# Tuning a minibinder against a Bradyrhizobium acetyltransferase

The target is an acetyltransferase from Bradyrhizobium: MAGWRLRASRPDDIEAIYEVWRAAVLATHDFLSESDFADICIQVRRDYLPHRDFTVAVDEDDRVIGFMRMEGTEIDALYIAPAFRRQGLGRRFVAEAASRGENLEVEVNAQNTQAVTFYDAMGFRVVESKQTDRDGRPYPLLRLRRSLPRDLP

The starting binder is: MKKKKPYTPLIVLEINEDGTVTVVELIPLTEKVPFTFDEIDKLVKGKTLEEFVEELKSFPQVKKVKTMKAKNFIVLRVTFKKEEQ

Structure prediction before any mutation:
Amino acid sequence: MAGWRLRASRPDDIEAIYEVWRAAVLATHDFLSESDFADICIQVRRDYLPHRDFTVAVDEDDRVIGFMRMEGTEIDALYIAPAFRRQGLGRRFVAEAASRGENLEVEVNAQNTQAVTFYDAMGFRVVESKQTDRDGRPYPLLRLRRSLPRDLP
Amino acid sequence: MKKKKPYTPLIVLEINEDGTVTVVELIPLTEKVPFTFDEIDKLVKGKTLEEFVEELKSFPQVKKVKTMKAKNFIVLRVTFKKEEQ
Repeated sequence: MAGWRLRASRPDDIEAIYEVWRAAVLATHDFLSESDFADICIQVRRDYLPHRDFTVAVDEDDRVIGFMRMEGTEIDALYIAPAFRRQGLGRRFVAEAASRGENLEVEVNAQNTQAVTFYDAMGFRVVESKQTDRDGRPYPLLRLRRSLPRDLP
Repeated sequence: MKKKKPYTPLIVLEINEDGTVTVVELIPLTEKVPFTFDEIDKLVKGKTLEEFVEELKSFPQVKKVKTMKAKNFIVLRVTFKKEEQ
């Protein structure tokens, strides 16, 4: 059995959450230019992470190894430290999201093939595509929706 | 962005109204970086972008400094020479 559990975030988790985010994005978003990555890092650290609550995954030492945030029925963020991938943590986060409501949605970069494959396996299907990200950068987004039963046997 | 070189940080800068630059963030692209935010913050004090880039290039362990424009920032990628051992 994996040695991790979910809990609500605390304000002093924010630094660890940022480091998980940064490491995960570096591992899965090699299509980003360095200048865009820098802009996004600042935006995430200064504007997104402060004053928000997250569901975190922690190891036996209470070290943050992943996090998720829901906004309504949208998975607003779901990131896992690269060293802890493929241990069922992503599926556990989706199950947590599904326990809160139906008709889950998420936006992912179309070029992030790891994320696209993951959400496809979780029963999400593409419902929209856009040629730019939310800030107008030339990184296409896919909007994915899961409208079927939230769990697989 | 494919980053395989060890010790490759991004230094994020703002340009002040007086033309000097301020370090906003130090972003490691590798597990290790050869300097801290505080060290770079001290080094940049009172300098223009051009002065700071020239000073960075003057360090013998620095191989290359690449300047990029972000939406609201200037971003420097500093490439260090590899250790021979």

Every structure and binding effect described here is a computer prediction, not a measurement.

## Candidate 1

In the starting binder, our first working design, L26 on strand 2 has no steady target contact, while F73 on strand 4 rests against target I42. Do L26→S and F73→T make it a weaker binder?

Yes, it is predicted to be far weaker, with no reliable bound arrangement. Threonine may cover I42 poorly, or serine may loosen the binder's fold. The starting design stays.

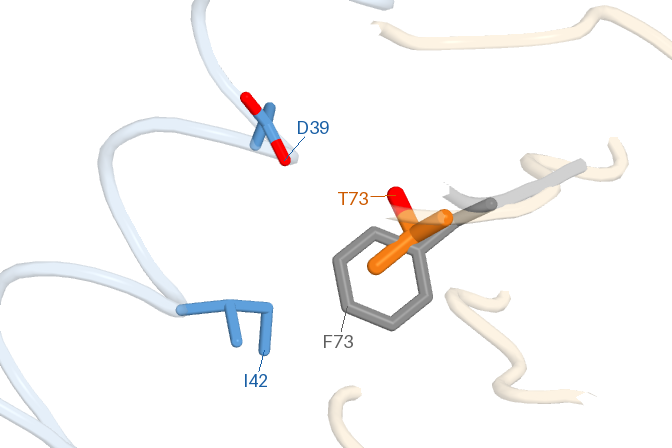
F73→T near target D39 and I42, with the old side chain gray, the new one orange and target residues blue. The close-ups each come from a single predicted structure, whose polar contacts are dashed; the discussion ignores those that don't recur across predictions.

## Candidate 2

Binder loop residue A70 grazes target S35 and D39; E84, also in a loop, has no steady partner. Would a variant with A70→S and E84→K outcompete the working design?

Plausibly yes: predicted binding improves, and both mutations are kept. S70 sits against target S35 and hydrogen-bonds to D39, and binder V12 now meets target I42. K84 makes no lasting contact, so a small hydroxyl donating to a carboxylate is the likelier explanation.

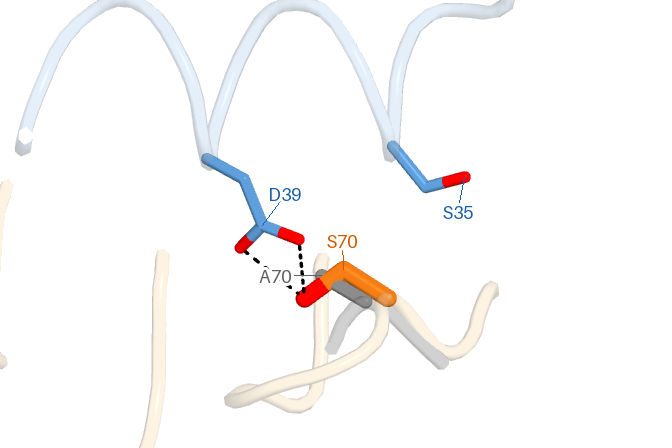
A70→S beside target S35 and D39.

## Candidate 3

On binder strand 2, I27 touches target A38 and C41, while P28 lies against target R22 and hydrogen-bonds to it through the backbone. Loop residue K5 is unengaged. What do K5→F, I27→E and P28→L do to the strength of the complex?

They weaken it greatly in the model and are dropped. The binder shifts: E27 forms a salt bridge with target R22, L28 only brushes it, and F5 reaches target L26, S33, E34 and F37. Putting a charge against a nonpolar patch may drive the displacement.

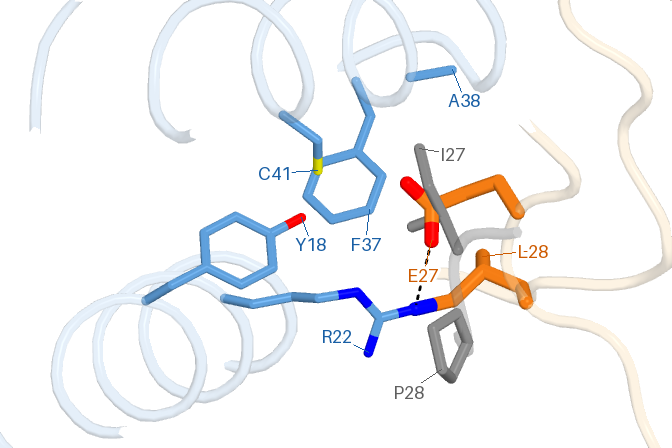
I27→E and P28→L with target R22, F37, A38 and C41.

## Candidate 4

Binder P28 holds target R22. In the loops, L29 leans on target E34 and F37, and K71's backbone bonds to target D39. Do P28→S, L29→M and K71→E improve binding over the working design?

No, predicted binding declines sharply. S28 keeps the backbone bond but loses the packing, M29 moves to target L26, and E71 scarcely reaches D39, perhaps because the two acids repel.

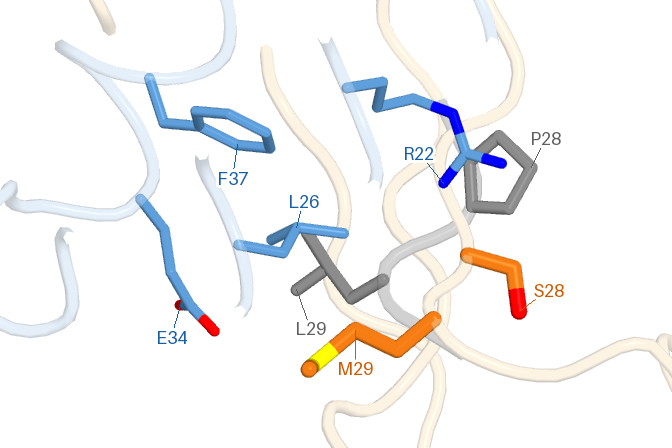
L29→M and P28→S with target R22, L26, E34 and F37.

## Candidate 5

Binder I27 contacts target A38 and C41; in the loops, N72 skims target D39 and K2 has no partner. Might K2→A, I27→V and N72→S give a weaker binder?

Yes, the prediction is weaker. V27 touches target F37 and C41 but no longer A38, while A2 and S72 behave like their predecessors. The shorter valine may fill this patch less well.

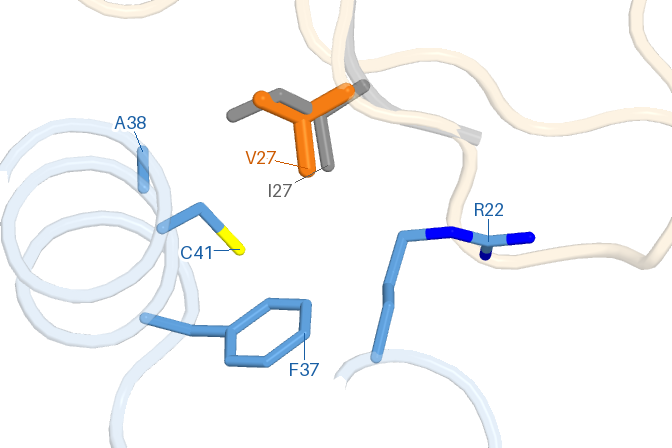
I27→V near target F37, A38 and C41.

## Candidate 6

Binder S70 touches target S35 and bonds to D39, whereas V44 in helix 1 is off the interface. Would the V44→T and S70→A variant outcompete the working design?

No, it would be expected to lose. A70 still meets S35 but cannot make the hydrogen bond. This supports the reading of candidate 2, although T44, still without target contact, could also contribute.

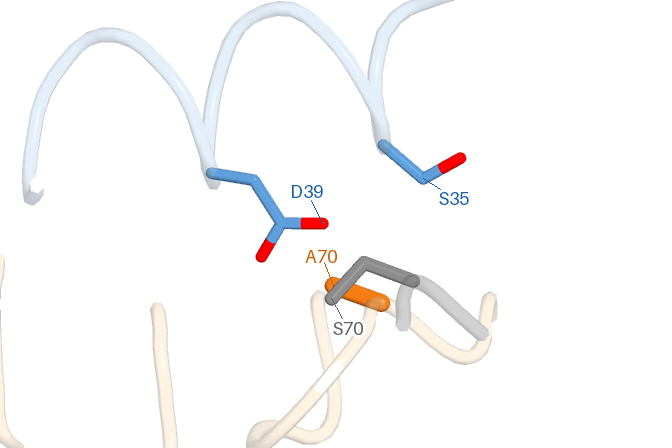
S70→A beside target S35 and D39.

## Candidate 7

Binder L10 on strand 1 and R77 on strand 4 both press on target E34, R77 with a salt bridge. E25 on strand 2 touches target I42 and pairs with R45 and R46. How do L10→W, E25→M and R77→K affect the complex?

They weaken it severely in the prediction, leaving no trustworthy placement. Methionine cannot form salt bridges, tryptophan may crowd E34, and lysine has less reach than arginine; any of these could matter.

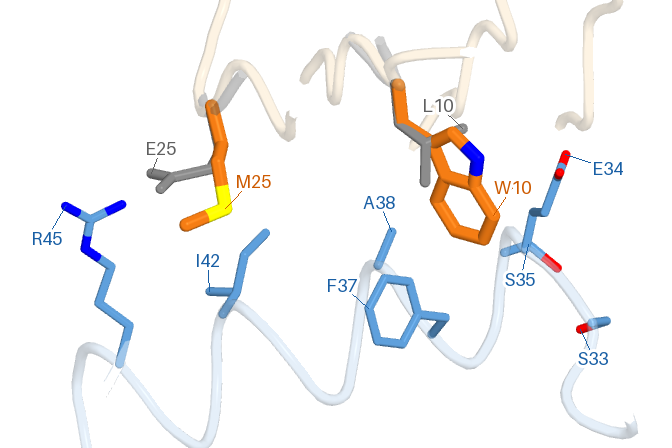
E25→M and L10→W, overlaid on the working design's pose, with target E34, F37, I42 and R45.

## Candidate 8

Binder L10 lies against target E34, and S70 engages target S35 and D39. Compared with the working design, does the L10→I and S70→Y version bind better?

No, computed binding is much worse. The binder repositions, with I10 on target A38 and I42, and Y70 on target I42, Q43 and D47, hydrogen-bonding to the last. Binder V12 and E25 lose their packing against I42. Tyrosine is probably too large for serine's spot.

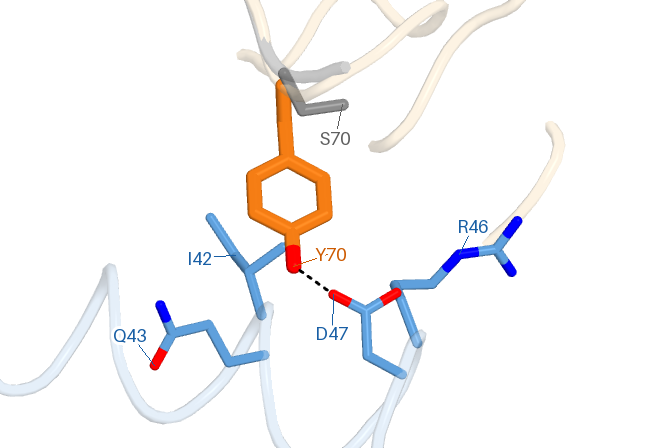
S70→Y with target I42, Q43 and D47, the old binder overlaid on the new pose.

## Candidate 9

Binder K2 has no steady contact, while S70 bonds to target D39. Do K2→E and S70→R weaken binding?

Yes, by a wide predicted margin. E2 stays unengaged, and R70 bonds to target S35 and forms salt bridges with D36 and D39. However, binder K71 loses its backbone bond to D39, and M68 leaves target E34. Accommodating the long arginine may cost more than its charge earns.

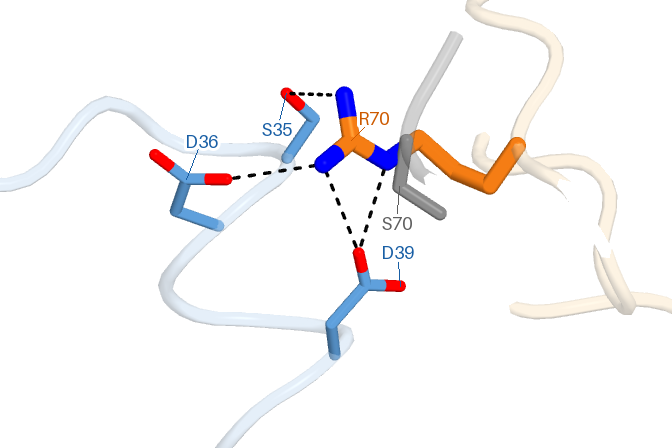
S70→R with target S35, D36 and D39.

## Candidate 10

Binder L29 covers target E34 and F37, S70 and K71 bond to target D39, and V75 on strand 4 meets target S35 and A38. Would L29→R, S70→L, K71→N and V75→M together outcompete the working design?

No, this candidate is predicted to lose badly, and its position on the target is unresolved. Charge at 29, the missing hydroxyl at 70 and extra bulk at 75 are all possible causes.

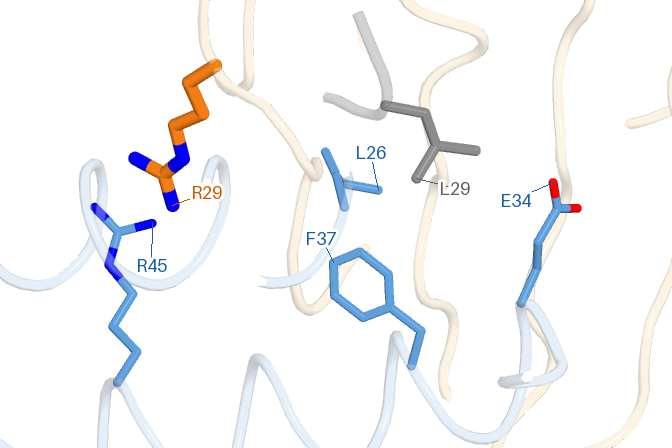
L29→R, overlaid on the working design's pose, with target L26, E34 and F37.

## Candidate 11

The backbone of binder V24, on strand 2, bonds to target R46, and K69 on strand 3 grazes target S35. What do V24→A and K69→D do to the strength of the complex?

They weaken the modelled complex. A24 and D69 keep the same contacts, so these do not explain the decline.

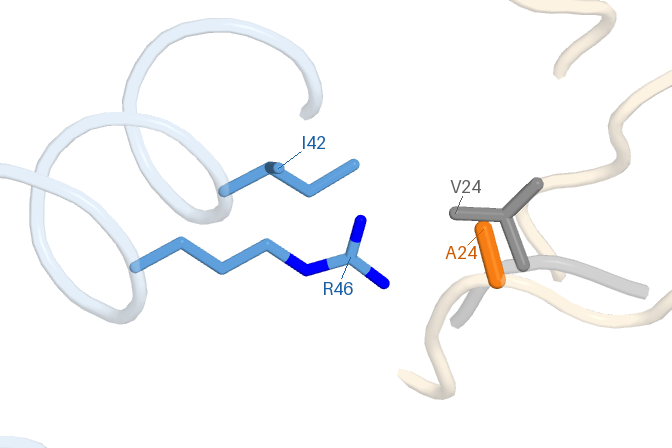
V24→A near target I42 and R46.

## Candidate 12

Binder V12, on strand 1, and F73 share target I42; L29 touches target E34 and F37; S70 bonds to target D39. Is binding improved by V12→I, L29→A, S70→D and F73→Y?

No, it falls steeply in the prediction, and no dependable complex emerges. D70 may repel target D39, and alanine offers little packing surface, but the four effects cannot be separated.

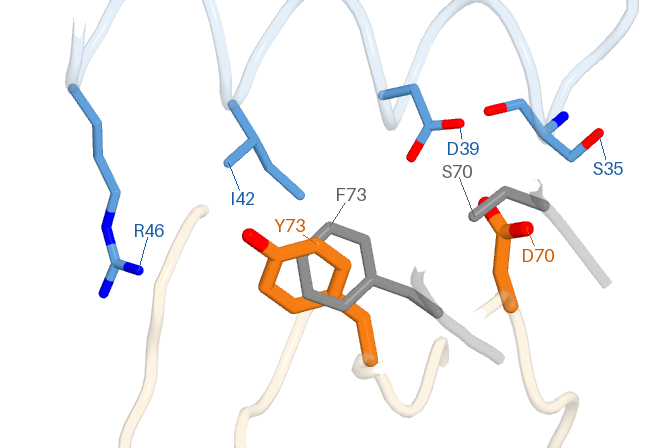
F73→Y and S70→D with target S35, D39, I42 and R46.

## Candidate 13

Binder L29 rests on target E34 and F37, and F73 on target I42. Might L29→A and F73→W make a weaker binder?

Yes, a far weaker one is predicted. A29 loses steady contact, while W73 keeps I42 and adds target D39. The missing leucine packing is a likely cause, though tryptophan's bulk may also hurt.

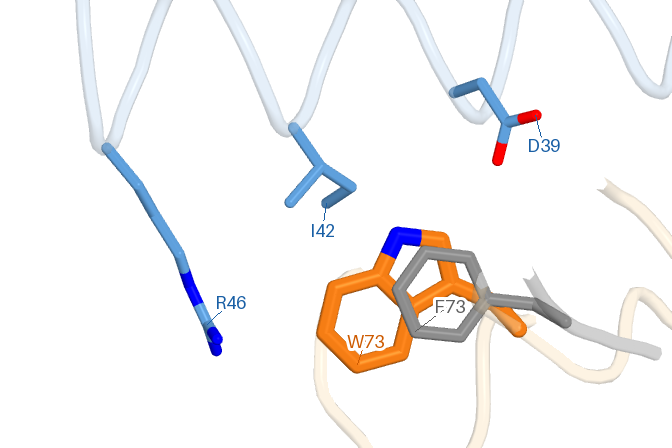
F73→W with target D39, I42 and R46.

## Candidate 14

Binder E25 and F73 both touch target I42, and E25 pairs with target R45 and R46. Loop residues K4 and K5 are unengaged. Would a variant with K4→H, K5→N, E25→D and F73→Y outcompete the working design?

Yes, it is predicted to, and it becomes the working design. H4 hydrogen-bonds to target E34, while N5 stays free. D25 and Y73 retain I42, and D25 pairs with R45 alone. The new bond may help while the conservative swaps preserve the interface, but no single mutation can be credited.

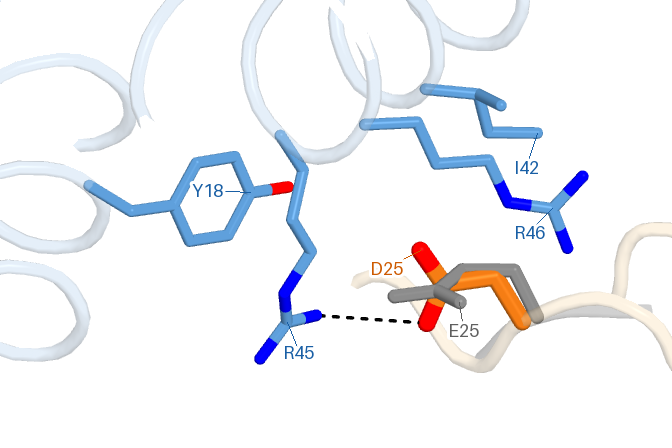
E25→D with target I42, R45 and R46.

## Candidate 15

Binder L10 contacts target E34, and D25 touches target I42 while pairing with R45. What happens to the complex with L10→M and D25→V?

Its computed strength drops greatly, and the binder finds no convincing placement. As in candidate 7, losing the acid at 25 is a plausible cause, but both candidates also replace L10.

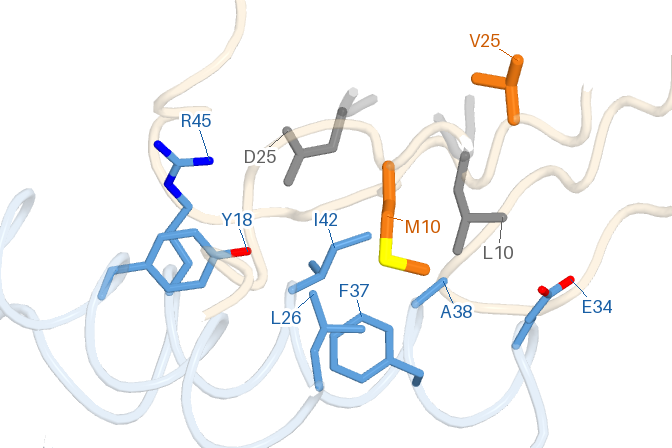
L10→M and D25→V, overlaid on the working design's pose, with target E34, I42 and R45.

## Candidate 16

Binder P9 on strand 1, V44 in helix 1 and I74 on strand 4 all lack steady target contacts. Do P9→E, V44→A and I74→T improve on the working design?

Yes, predicted binding improves, and all three carry forward. None of the new residues engages the target, and binder M68 and V75 lose contact with target E34 and S35, respectively. The contacts do not explain the gain; the binder's sheet may settle differently.

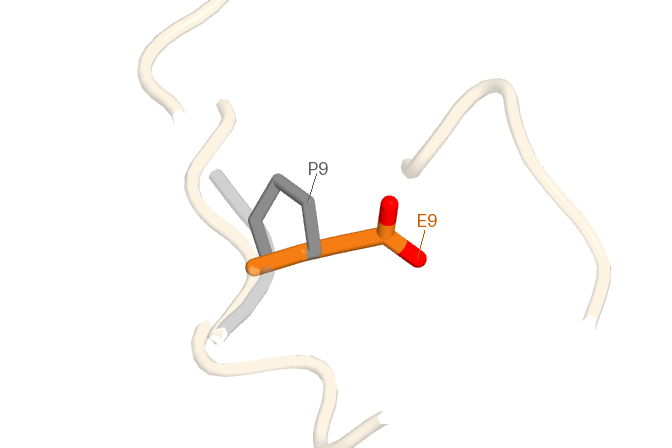
P9→E, with no target residue close enough to draw.

## Candidate 17

Neither F52 nor E55, in binder helix 2, engages the target. Do F52→L and E55→K make the binder weaker?

Not weaker, just about equivalent in the prediction. L52 and K55 also stay off the interface, which probably accounts for it. The working design is unchanged.

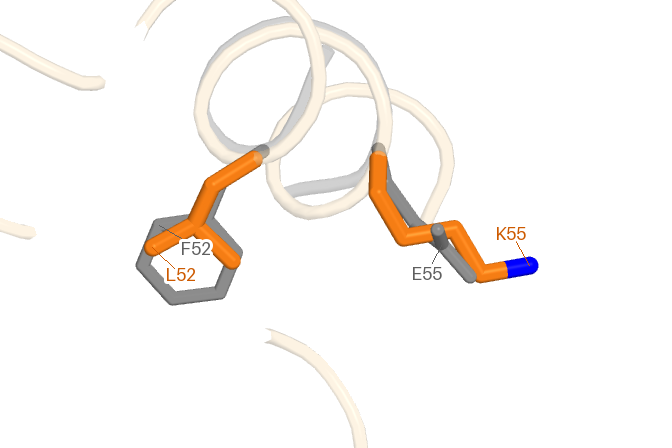
F52→L and E55→K, with no target residue in drawing range.

## Candidate 18

Binder loop residues P6 and Y7 make no lasting target contact. Would the P6→E and Y7→L variant outcompete the working design?

Plausibly it would: modelled binding is better, and both mutations are adopted. E6 and L7 have no steady partners either, so the contacts leave this gain unexplained.

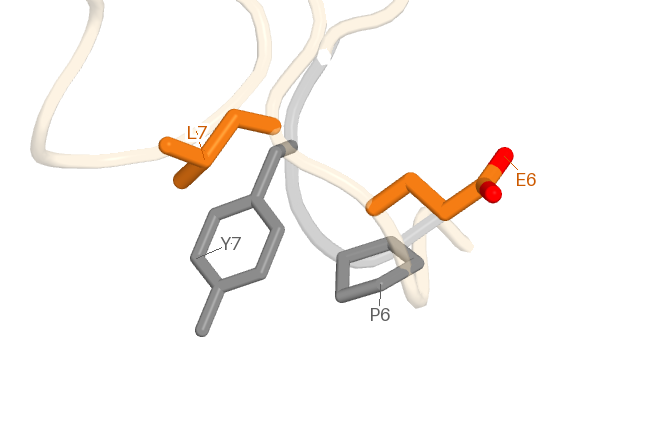
P6→E and Y7→L, with no target residue near enough to show.

## Candidate 19

Binder L29 lies against target E34 and F37, and K71's backbone bonds to target D39. What do L29→Q and K71→R do to the strength of the complex?

They are predicted to weaken it and are not kept. Q29 touches and hydrogen-bonds to E34 but gives up F37. R71 retains the D39 bond and adds one to the backbone of target D135, yet approaches target R137. Lost nonpolar packing and repulsion between arginines may outweigh the new bonds.

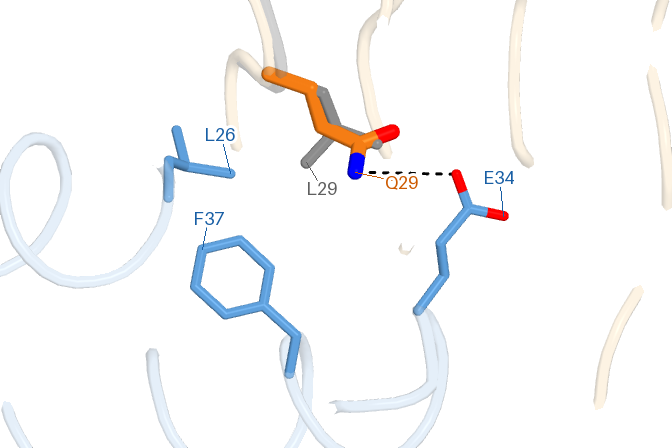
L29→Q with target L26, E34 and F37.

## What this target wants

The best design is candidate 18, which also carries the mutations of candidates 2, 14 and 16: MKKHNELTELIVLEINEDGTVTVVDLIPLTEKVPFTFDEIDKLAKGKTLEEFVEELKSFPQVKKVKTMKSKNYTVLRVTFKKEKQ

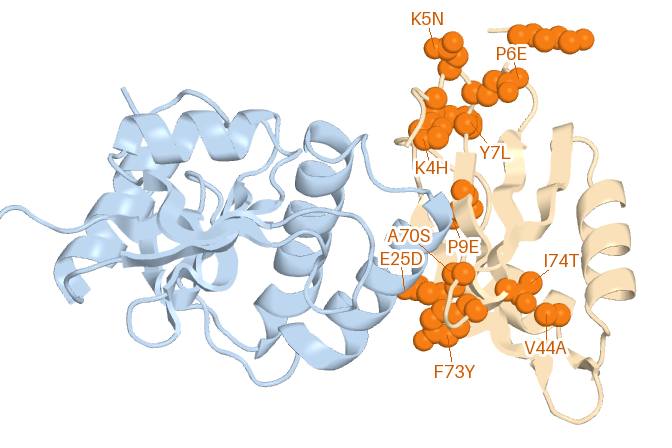
The whole final complex, with the target pale blue, the binder pale orange and side chains that differ from the start as orange spheres.

This design is predicted to bind far better than the start, through a confidently modelled interface centred on the target helix containing E34 to R46. Binder M1, though never mutated, now lies against target L26, L32, E34 and F37 and makes backbone hydrogen bonds with D30 and L32.

Because every candidate combines mutations, preferences at single positions remain inferences. The predictions favor nonpolar side chains at binder 27 and 29: isoleucine against target F37, A38 and C41, and leucine against target E34 and F37. They also favor an acid at 25 facing target R45, a small hydrogen-bonding serine at 70 facing target D39, and phenylalanine or tyrosine at 73 over target I42. Every improved design keeps binder P28 by target R22, L10 and R77 by target E34, V75 by target A38, and K71's backbone bond to target D39.

The predictions disfavor bulk at binder 70, charged or shortened side chains at 27 and 29, and loss of the acid at 25, even in variants that gain new contacts in exchange.